Mutating a nanobody against a viral head decoration protein

The starting design was a 125-residue nanobody that sat with its CDR2 and CDR3 loops against a head decoration protein, covering the target's C-terminal strand and the strands and loops nearby. All structures and changes in binding described here came from computation, not from experiment.

Target sequence: MALGTMKYSEVSAPSDVEILYNSEYVGKALTLDSTAFTSGVCKAGTPMAADGKKAATSGESGSQTSTAVGVLLRDVYEDRPQGTIVIGGYINTAKAQAHSGVTVDAIAKAAMKNVVFM

Starting nanobody: QVQLQESGGGLVQAGGSLRLSCAASGRTSSILLIGWFRQAPGKEREFVAAIAWINGSTKYVDSVKGRFTISRDNSKNTVYLEMNSLKPEDTAVYYCGALVRFHPFFNSPEGYNYWGQGTQVTVSS

Modelled complex:
């Protein structure tokens, strides 16, 4: 299935942290679930599920699955829980991990079929 | 300009193994991904696997996961596709492609800017 509405951004660093390896990406709007916030914020670089929760990996060894559909592009705050997830594109792994504190697991990376972690 | 040359194809019995090579030359620093695609007679070219040039991150089509491994020799401009547990349905001409510019669908052949000439893989039952 083709990705949804494609969005290109020329605006450098809409947040203070650039998690993209390249400036181009395919984004999707997402309203974050109340469980996605830690101390009022969900950090850019966090893998997200379609229901607006943080992505989770579950199942037995050898058959694990992840709910990850994209990586949060910018910090989202709980009082305005609308954000953008990267569903296609190239993520700067070191910057995203350093900012979010999240290491995206291999099962989640595989689930995000159009996102490459550089 | 990037030039690609595939090698390593051949005839193999079902359950067997084969290793394909894709040698890249020219402006290889511009490469984002090397992808392997395959085309059976009368079919469209379909994605098999891709590897990120800079850090070796890999992607696979579901039908080859656990059987095929894409890799790159860090000291060479060569990408390998190790194919194990081969099945008759893996029979195709295998092509390597270089993606040098952003494309939202790296599993689509139209995103790839340079192609090799292909190498035949035939899996007999």
């Amino acid at each position: 299935m083709a990705l949804g509405t494609m969005k290109y951004s020329e605006v450098s660093a809409p947040s203070d942290v650039e998690i993209l390896y390249n400036s181009e990406y395919v984004g999707k709007a997402l309203t974050l679930d109340s469980t996605a916030f830690t101390s009022g914020v969900c950090k850019a670089g966090t893998p997200m599920a379609a229901d607006g929760k943080k992505a989770a990996t579950s199942g037995e060894s050898g058959s694990q699955t992840s709910t990850a559909v994209g990586v949060l592009l910018r910090d989202v705050y709980e009082d305005r829980p609308q954000g953008t997830i990267v569903i296609g594109g190239y993520i700067n792994t070191a910057k995203a991990q350093a900012h979010s504190g999240v290491t995206v697991d291999a099962i989640a990376k595989a689930a995000m079929k159009n996102v490459v972690f550089m | 300009q990037v030039q690609l040359q595939e090698s390593g194809g051949g005839l193999v019995q079902a359950g067997g193994s084969l290793r394909l090579s894709c040698a890249a030359s020219g402006r290889t620093s511009s490469i984002l991904l090397i992808g392997w695609f395959r085309q059976a007679p009368g079919k469209e070219r379909e994605f098999v696997a891709a590897i990120a040039w800079i850090n070796g991150s890999t992607k696979y089509v579901d039908s080859v996961k656990g059987r095929f491994t894409i890799s790159r020799d860090n000291s060479k401009n060569t990408v390998y596709l190790e194919m194990n547990s081969l099945k008759p349905e893996d029979t195709a001409v295998y092509y390597c492609g270089a993606l040098v510019r952003f494309h939202p669908f790296f599993n689509s052949p139209e995103g790839y800017n340079y192609w090799g000439q292909g190498t035949q893989v035939t899996v007999s039952s």

Numbering runs sequentially along each chain and follows no antibody scheme. In the binder's CDR2, N55 hydrogen bonded to the backbone of target F117 and M118, S57 to that of F117, and K59 to that of K109, M112 and V115. Binder A52 and N55 lay against target M118, and framework D62 formed a salt bridge with target K113. In CDR3, F102 rested on target E24, Y25 and Y90, P104 on target V26, and F106 on target K113, N114 and V116. Each step mutated the best nanobody so far, called the baseline, and was compared with it.

The first step was N to L at position 55, and predicted binding was weaker. The asparagine had bonded to the backbone of target F117 and M118, whereas the leucine variant could not be placed reliably. Leucine is similar in size but has no polar side-chain atoms, so it may have been a poor partner for that backbone.

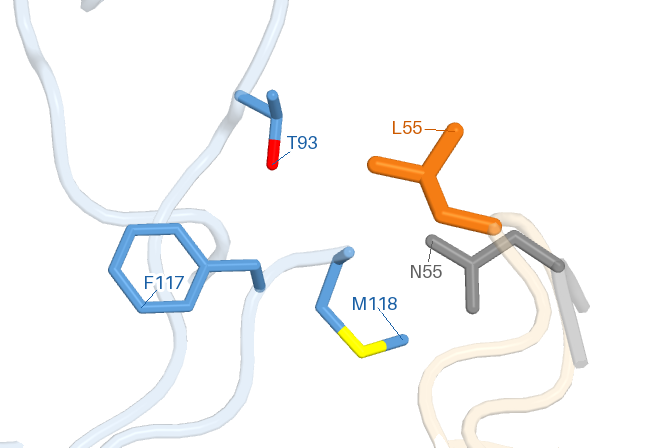
N to L at position 55, with the old side chain in gray, the new one in orange, and target T93, F117 and M118 in blue. Each close-up shows one of several predicted models, with close polar atoms joined by dashes; a bond that most other predictions lack is treated as absent in the text.

Step two combined L to R at position 33 with N to S at position 107, and the pair weakened predicted binding. Binder L33, in CDR1, had only grazed target Y90, as N107 in CDR3 had grazed target N114. No dependable pose emerged. A long, charged arginine might fit badly beside the tyrosine ring, but the effects of the two mutations could not be separated.

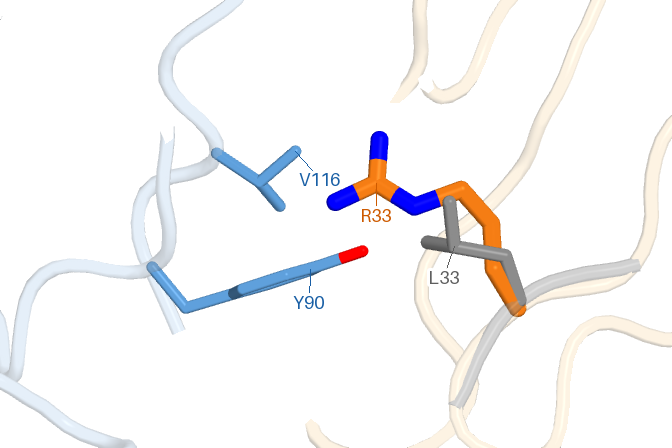
L to R at position 33 near target Y90 and V116, with the variant laid onto the earlier design's pose.

With N to H at position 107, predicted binding stayed about the same. The histidine made a hydrogen bond to target N114, which the asparagine had hardly reached. An exposed hydrogen bond often just replaces one to water, which may be why it brought no clear gain. The mutation was not kept.

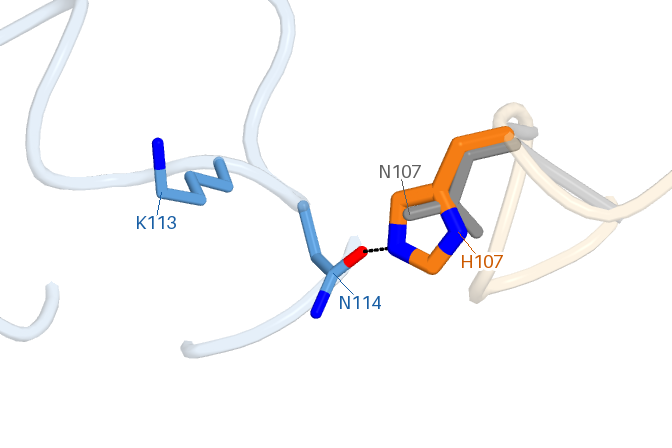
N to H at position 107, beside target K113 and N114.

Next came F to R at position 102, which left predicted binding essentially unchanged. The ring had covered target E24, Y25 and Y90, while the arginine lay along N22 and E24. Binder P104 picked up target Y25, and binder N55 lost its bond to the backbone of target M118. These changes may have cancelled out, perhaps helped by a positive charge near the glutamate. The baseline kept F102.

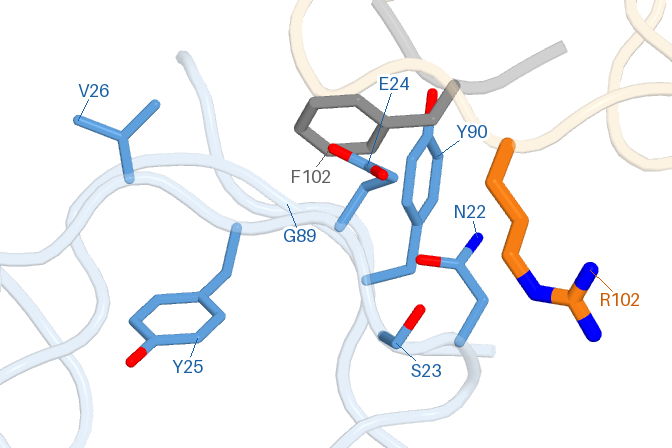
F to R at position 102, among target residues including N22, E24, Y25 and Y90.

Step five, L to Y at position 32, made little difference to predicted binding. This CDR1 leucine had been in marginal contact with target N22. The tyrosine's placement was uncertain, so the contacts offered no explanation, and the leucine stayed.

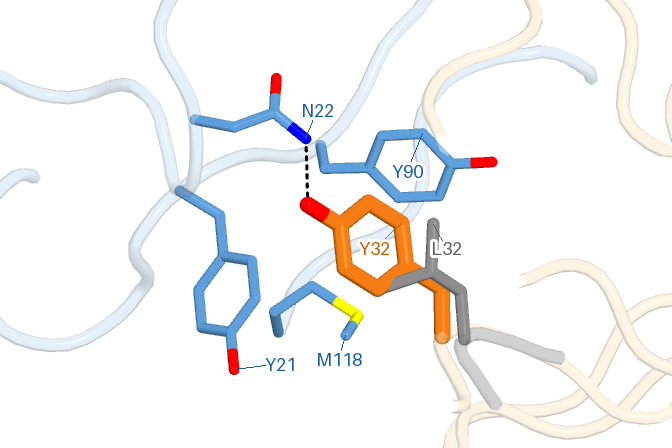
L to Y at position 32, with target Y21, N22, Y90 and M118.

After S to K at position 57, predicted binding was weaker. The serine had hydrogen bonded to the backbone of target F117, and the variant gave no trustworthy pose. A short hydroxyl suits a close approach to a strand, and lysine was probably too long to make the same bond.

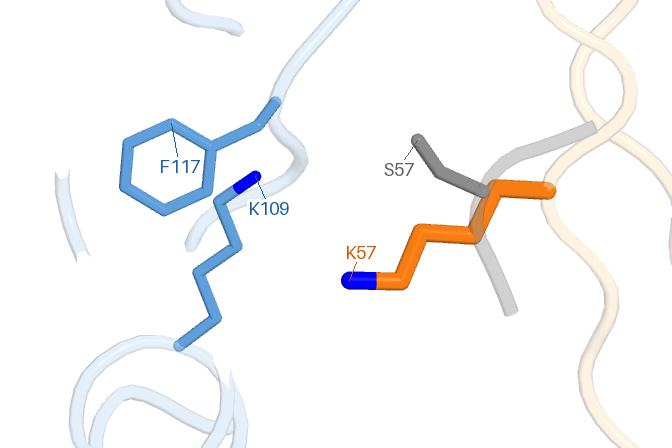
S to K at position 57, near target K109 and F117.

Mutating L to F at position 33 also gave weaker predicted binding. The leucine had only brushed target Y90, and where the phenylalanine would sit remained unresolved. Both replacements tried here were larger than leucine, hinting at limited room, although the arginine had come with a second mutation. The starting design remained the baseline.

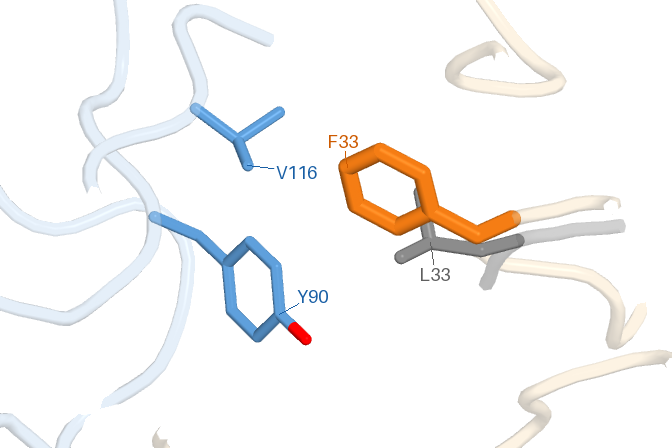
L to F at position 33, beside target Y90 and V116.

Step eight was F to P at position 106, and predicted binding was stronger. The phenylalanine had leaned on target K113, N114 and V116, and the proline kept N114 and V116. Since it reached nothing new, contacts alone did not explain the gain. Proline restricts the backbone, so it may have held CDR3 in a suitable shape while still offering a nonpolar surface to the valine. This variant became the baseline.

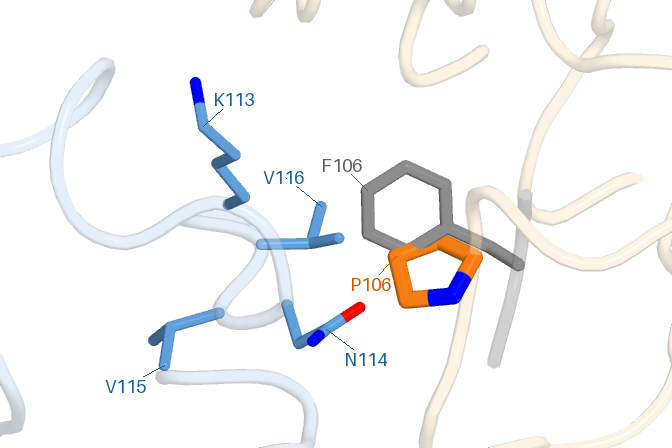
F to P at position 106, with target K113, N114, V115 and V116.

On that background, K to R at position 59 made predicted binding much stronger. The lysine had bonded to the backbone of target K109, M112 and V115 and rested against K113. The arginine bonded to the backbone of K113 and V115. Elsewhere, binder I54 gained contact with target Y21, while binder F102 and P104 drew away from target N22 and V26, respectively. The charge was unchanged, so geometry was the likelier cause: arginine's flat guanidinium group can present hydrogen bond donors to neighboring carbonyls at once. R59 joined P106 in the baseline.

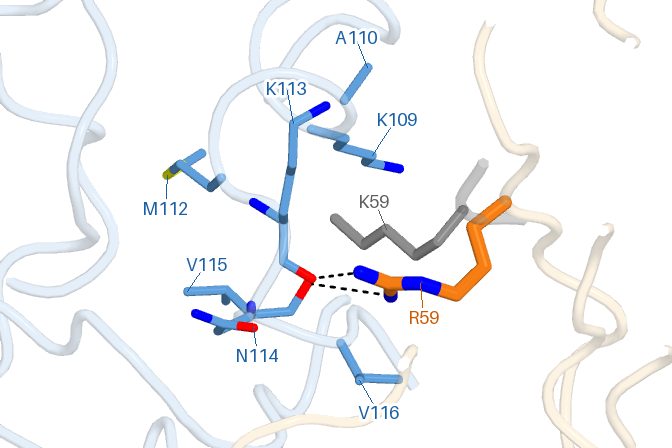
K to R at position 59, facing target residues including K109, M112, K113 and V115.

Step ten tried F to Y at position 105, with no appreciable change in predicted binding. Either ring lay against target N114, and in the variant binder L32 and L33 also settled against target Y21 and Y90, respectively. The added hydroxyl found no hydrogen bond partner on the target, which may explain the neutral result. It was not carried forward.

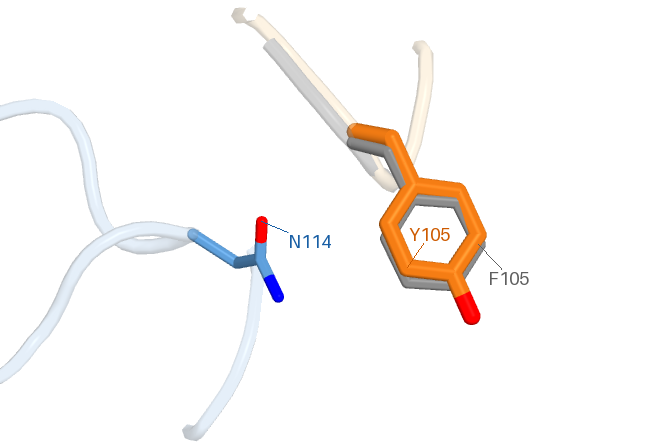
F to Y at position 105, next to target N114.

For A to L at position 52, predicted binding was much weaker. The alanine had sat directly against target M118, and the leucine variant had no well-defined arrangement on the target. Where a methyl group already reaches its partner, a branched side chain probably crowds it, and here that could have pushed CDR2 away from its backbone hydrogen bonds.

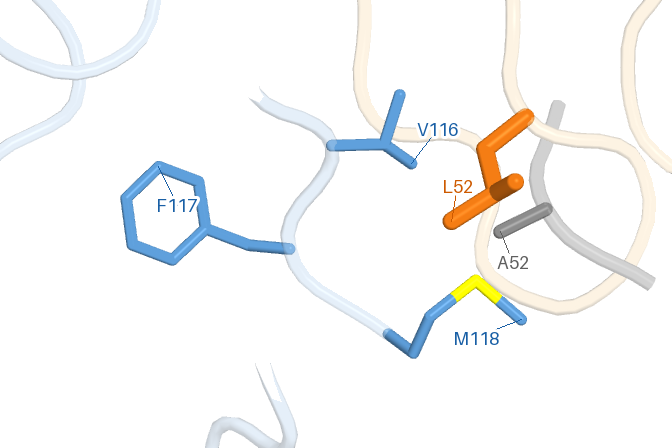
A to L at position 52, with target V116, F117 and M118.

Step twelve paired R to L at position 59 with P to V at position 104, and predicted binding weakened sharply. The arginine had bonded to the backbone of target K113 and V115, while the proline had only skimmed target V26 and N114. The new complex was too uncertain to interpret. Leucine cannot make the arginine's bonds, which made it the natural suspect, but removing a proline could also have loosened CDR3.

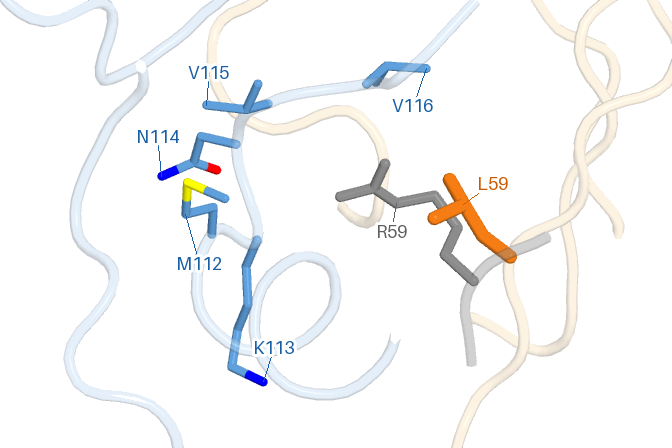
R to L at position 59, alongside target M112 through V116.

Then came F to D at position 102, for which predicted binding was far weaker. In place of the ring's packing on target E24, Y25 and Y90, the aspartate touched N22 and E24 and hydrogen bonded to N22 and the E24 backbone. Binder L33 and the backbone of H103 gained contact with target Y90, and binder P104 with target E24, but binder I54 lost target Y21 and M118. The new contacts apparently could not pay for the lost packing and for a negative charge beside a glutamate. That reading fitted the earlier tolerance of arginine, though on a different baseline.

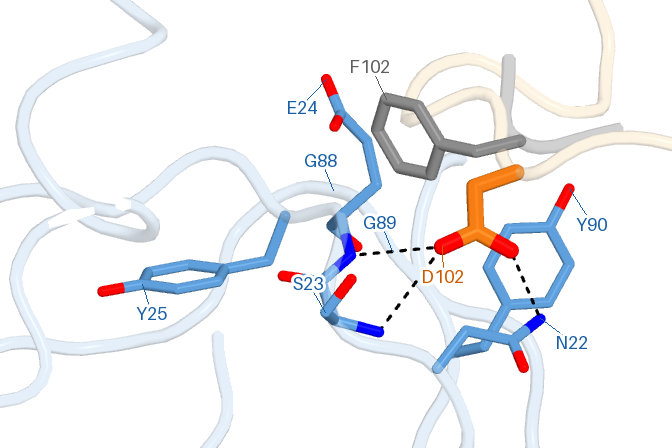
F to D at position 102, with target residues including N22, E24, Y25 and Y90.

F to M at position 102 likewise left predicted binding much weaker. The methionine could not be located with confidence on the patch the ring had covered, target E24, Y25 and Y90. Because methionine is neutral and nonpolar, charge could not be the whole story at this position. Phenylalanine and arginine both end in a broad, flat group, so shape may have mattered more than hydrophobicity alone.

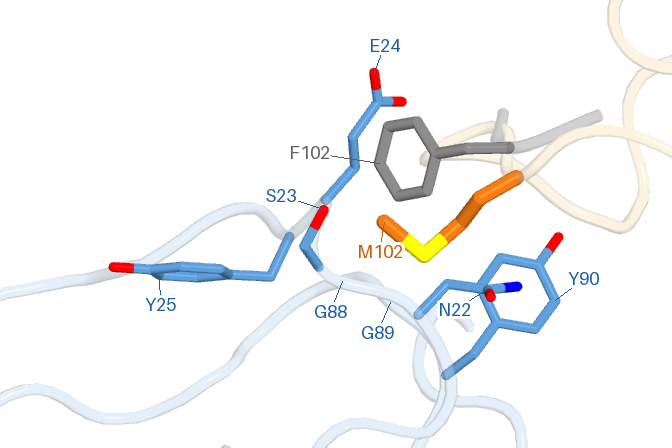
F to M at position 102, near target N22 through Y25 and G88 through Y90.

Step fifteen made two mutations, N to G at position 55 and P to S at position 106, and predicted binding came out far weaker. Binder N55 had bonded to the backbone of target F117 and touched M118, while P106 had rested on target N114 and V116. No reliable structure showed what replaced those contacts. Both mutations remove packing surface and add flexibility, and this step alone could not divide the blame.

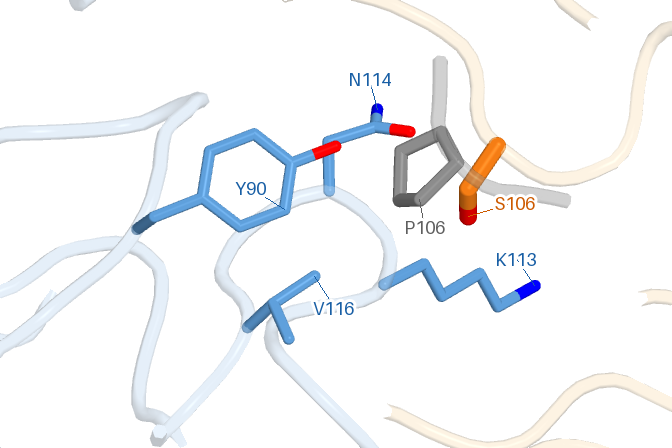
P to S at position 106, with target Y90, K113, N114 and V116.

N to D at position 107 produced much weaker predicted binding. In this baseline the asparagine had only a glancing contact with target K113, and the variant's pose was uncertain. The contacts did not explain the loss, since an acid near a lysine might have been expected to help. The baseline still carried only R59 and P106 as changes.

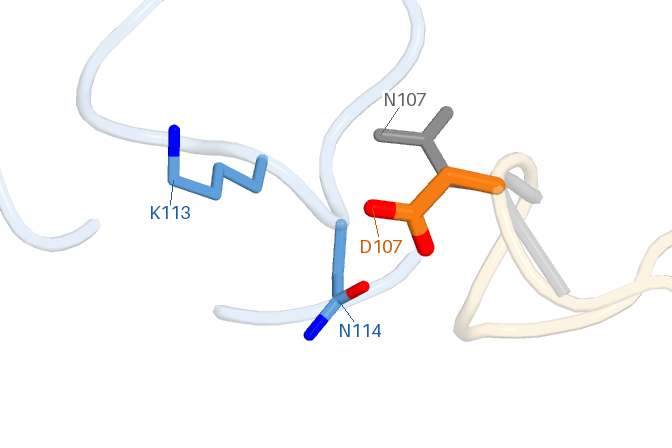
N to D at position 107 near target K113 and N114, with the variant overlaid on the earlier design's pose.

Step seventeen combined N to G at position 55 with L to N at position 99, and predicted binding was stronger. The glycine gave up the bond to the backbone of target F117 and kept only a light touch on M118. In CDR3, N99 hydrogen bonded to target Y90, which the leucine had scarcely reached. The backbone of binder H103 also bonded to that tyrosine, binder S57 gained packing on target F117, and binder L32 replaced I54 against target Y21. Better polar pairing around Y90 was a plausible reason for the gain, though glycine may also have let CDR2 settle, and neither mutation was tested alone. The result suggested that the serine had been the larger problem in step fifteen, and that leucine at position 55 had suffered from its nonpolar bulk more than from lost bonds. Both mutations were kept.

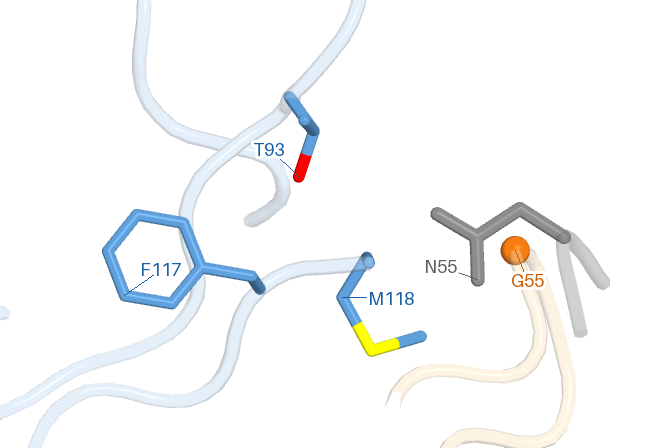
N to G at position 55, beside target T93, F117 and M118.

That variant was the best design overall, with a confidently modelled interface and far stronger predicted binding than the start. It carried N to G at position 55, K to R at position 59, L to N at position 99 and F to P at position 106.

Final nanobody: QVQLQESGGGLVQAGGSLRLSCAASGRTSSILLIGWFRQAPGKEREFVAAIAWIGGSTRYVDSVKGRFTISRDNSKNTVYLEMNSLKPEDTAVYYCGANVRFHPFPNSPEGYNYWGQGTQVTVSS

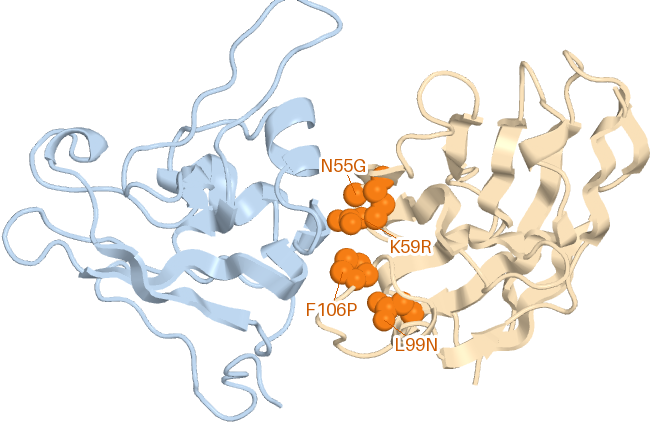
The whole final complex, with the target in pale blue, the binder in pale orange, and side chains that differ from the start as orange spheres.

Taken together, the predictions favored a binder that hydrogen bonded to the backbone of the target's C-terminal stretch while surrounding target Y90. In CDR2, that meant arginine at 59 for the backbone of target K113 and V115, a short polar serine at 57 for target F117, and a small alanine at 52 against target M118. In CDR3, it meant a flat ring at 102 over target E24, Y25 and Y90, and proline at 106 against target N114 and V116. Asparagine at 99, bonding to target Y90, was favored in combination with glycine at 55. The predictions argued against added bulk at binder positions 33, 52 and 57, leucine at 55, aspartate at 102 or 107, and methionine at 102. On the less direct evidence of paired mutations, they also argued against giving up R59 or P106.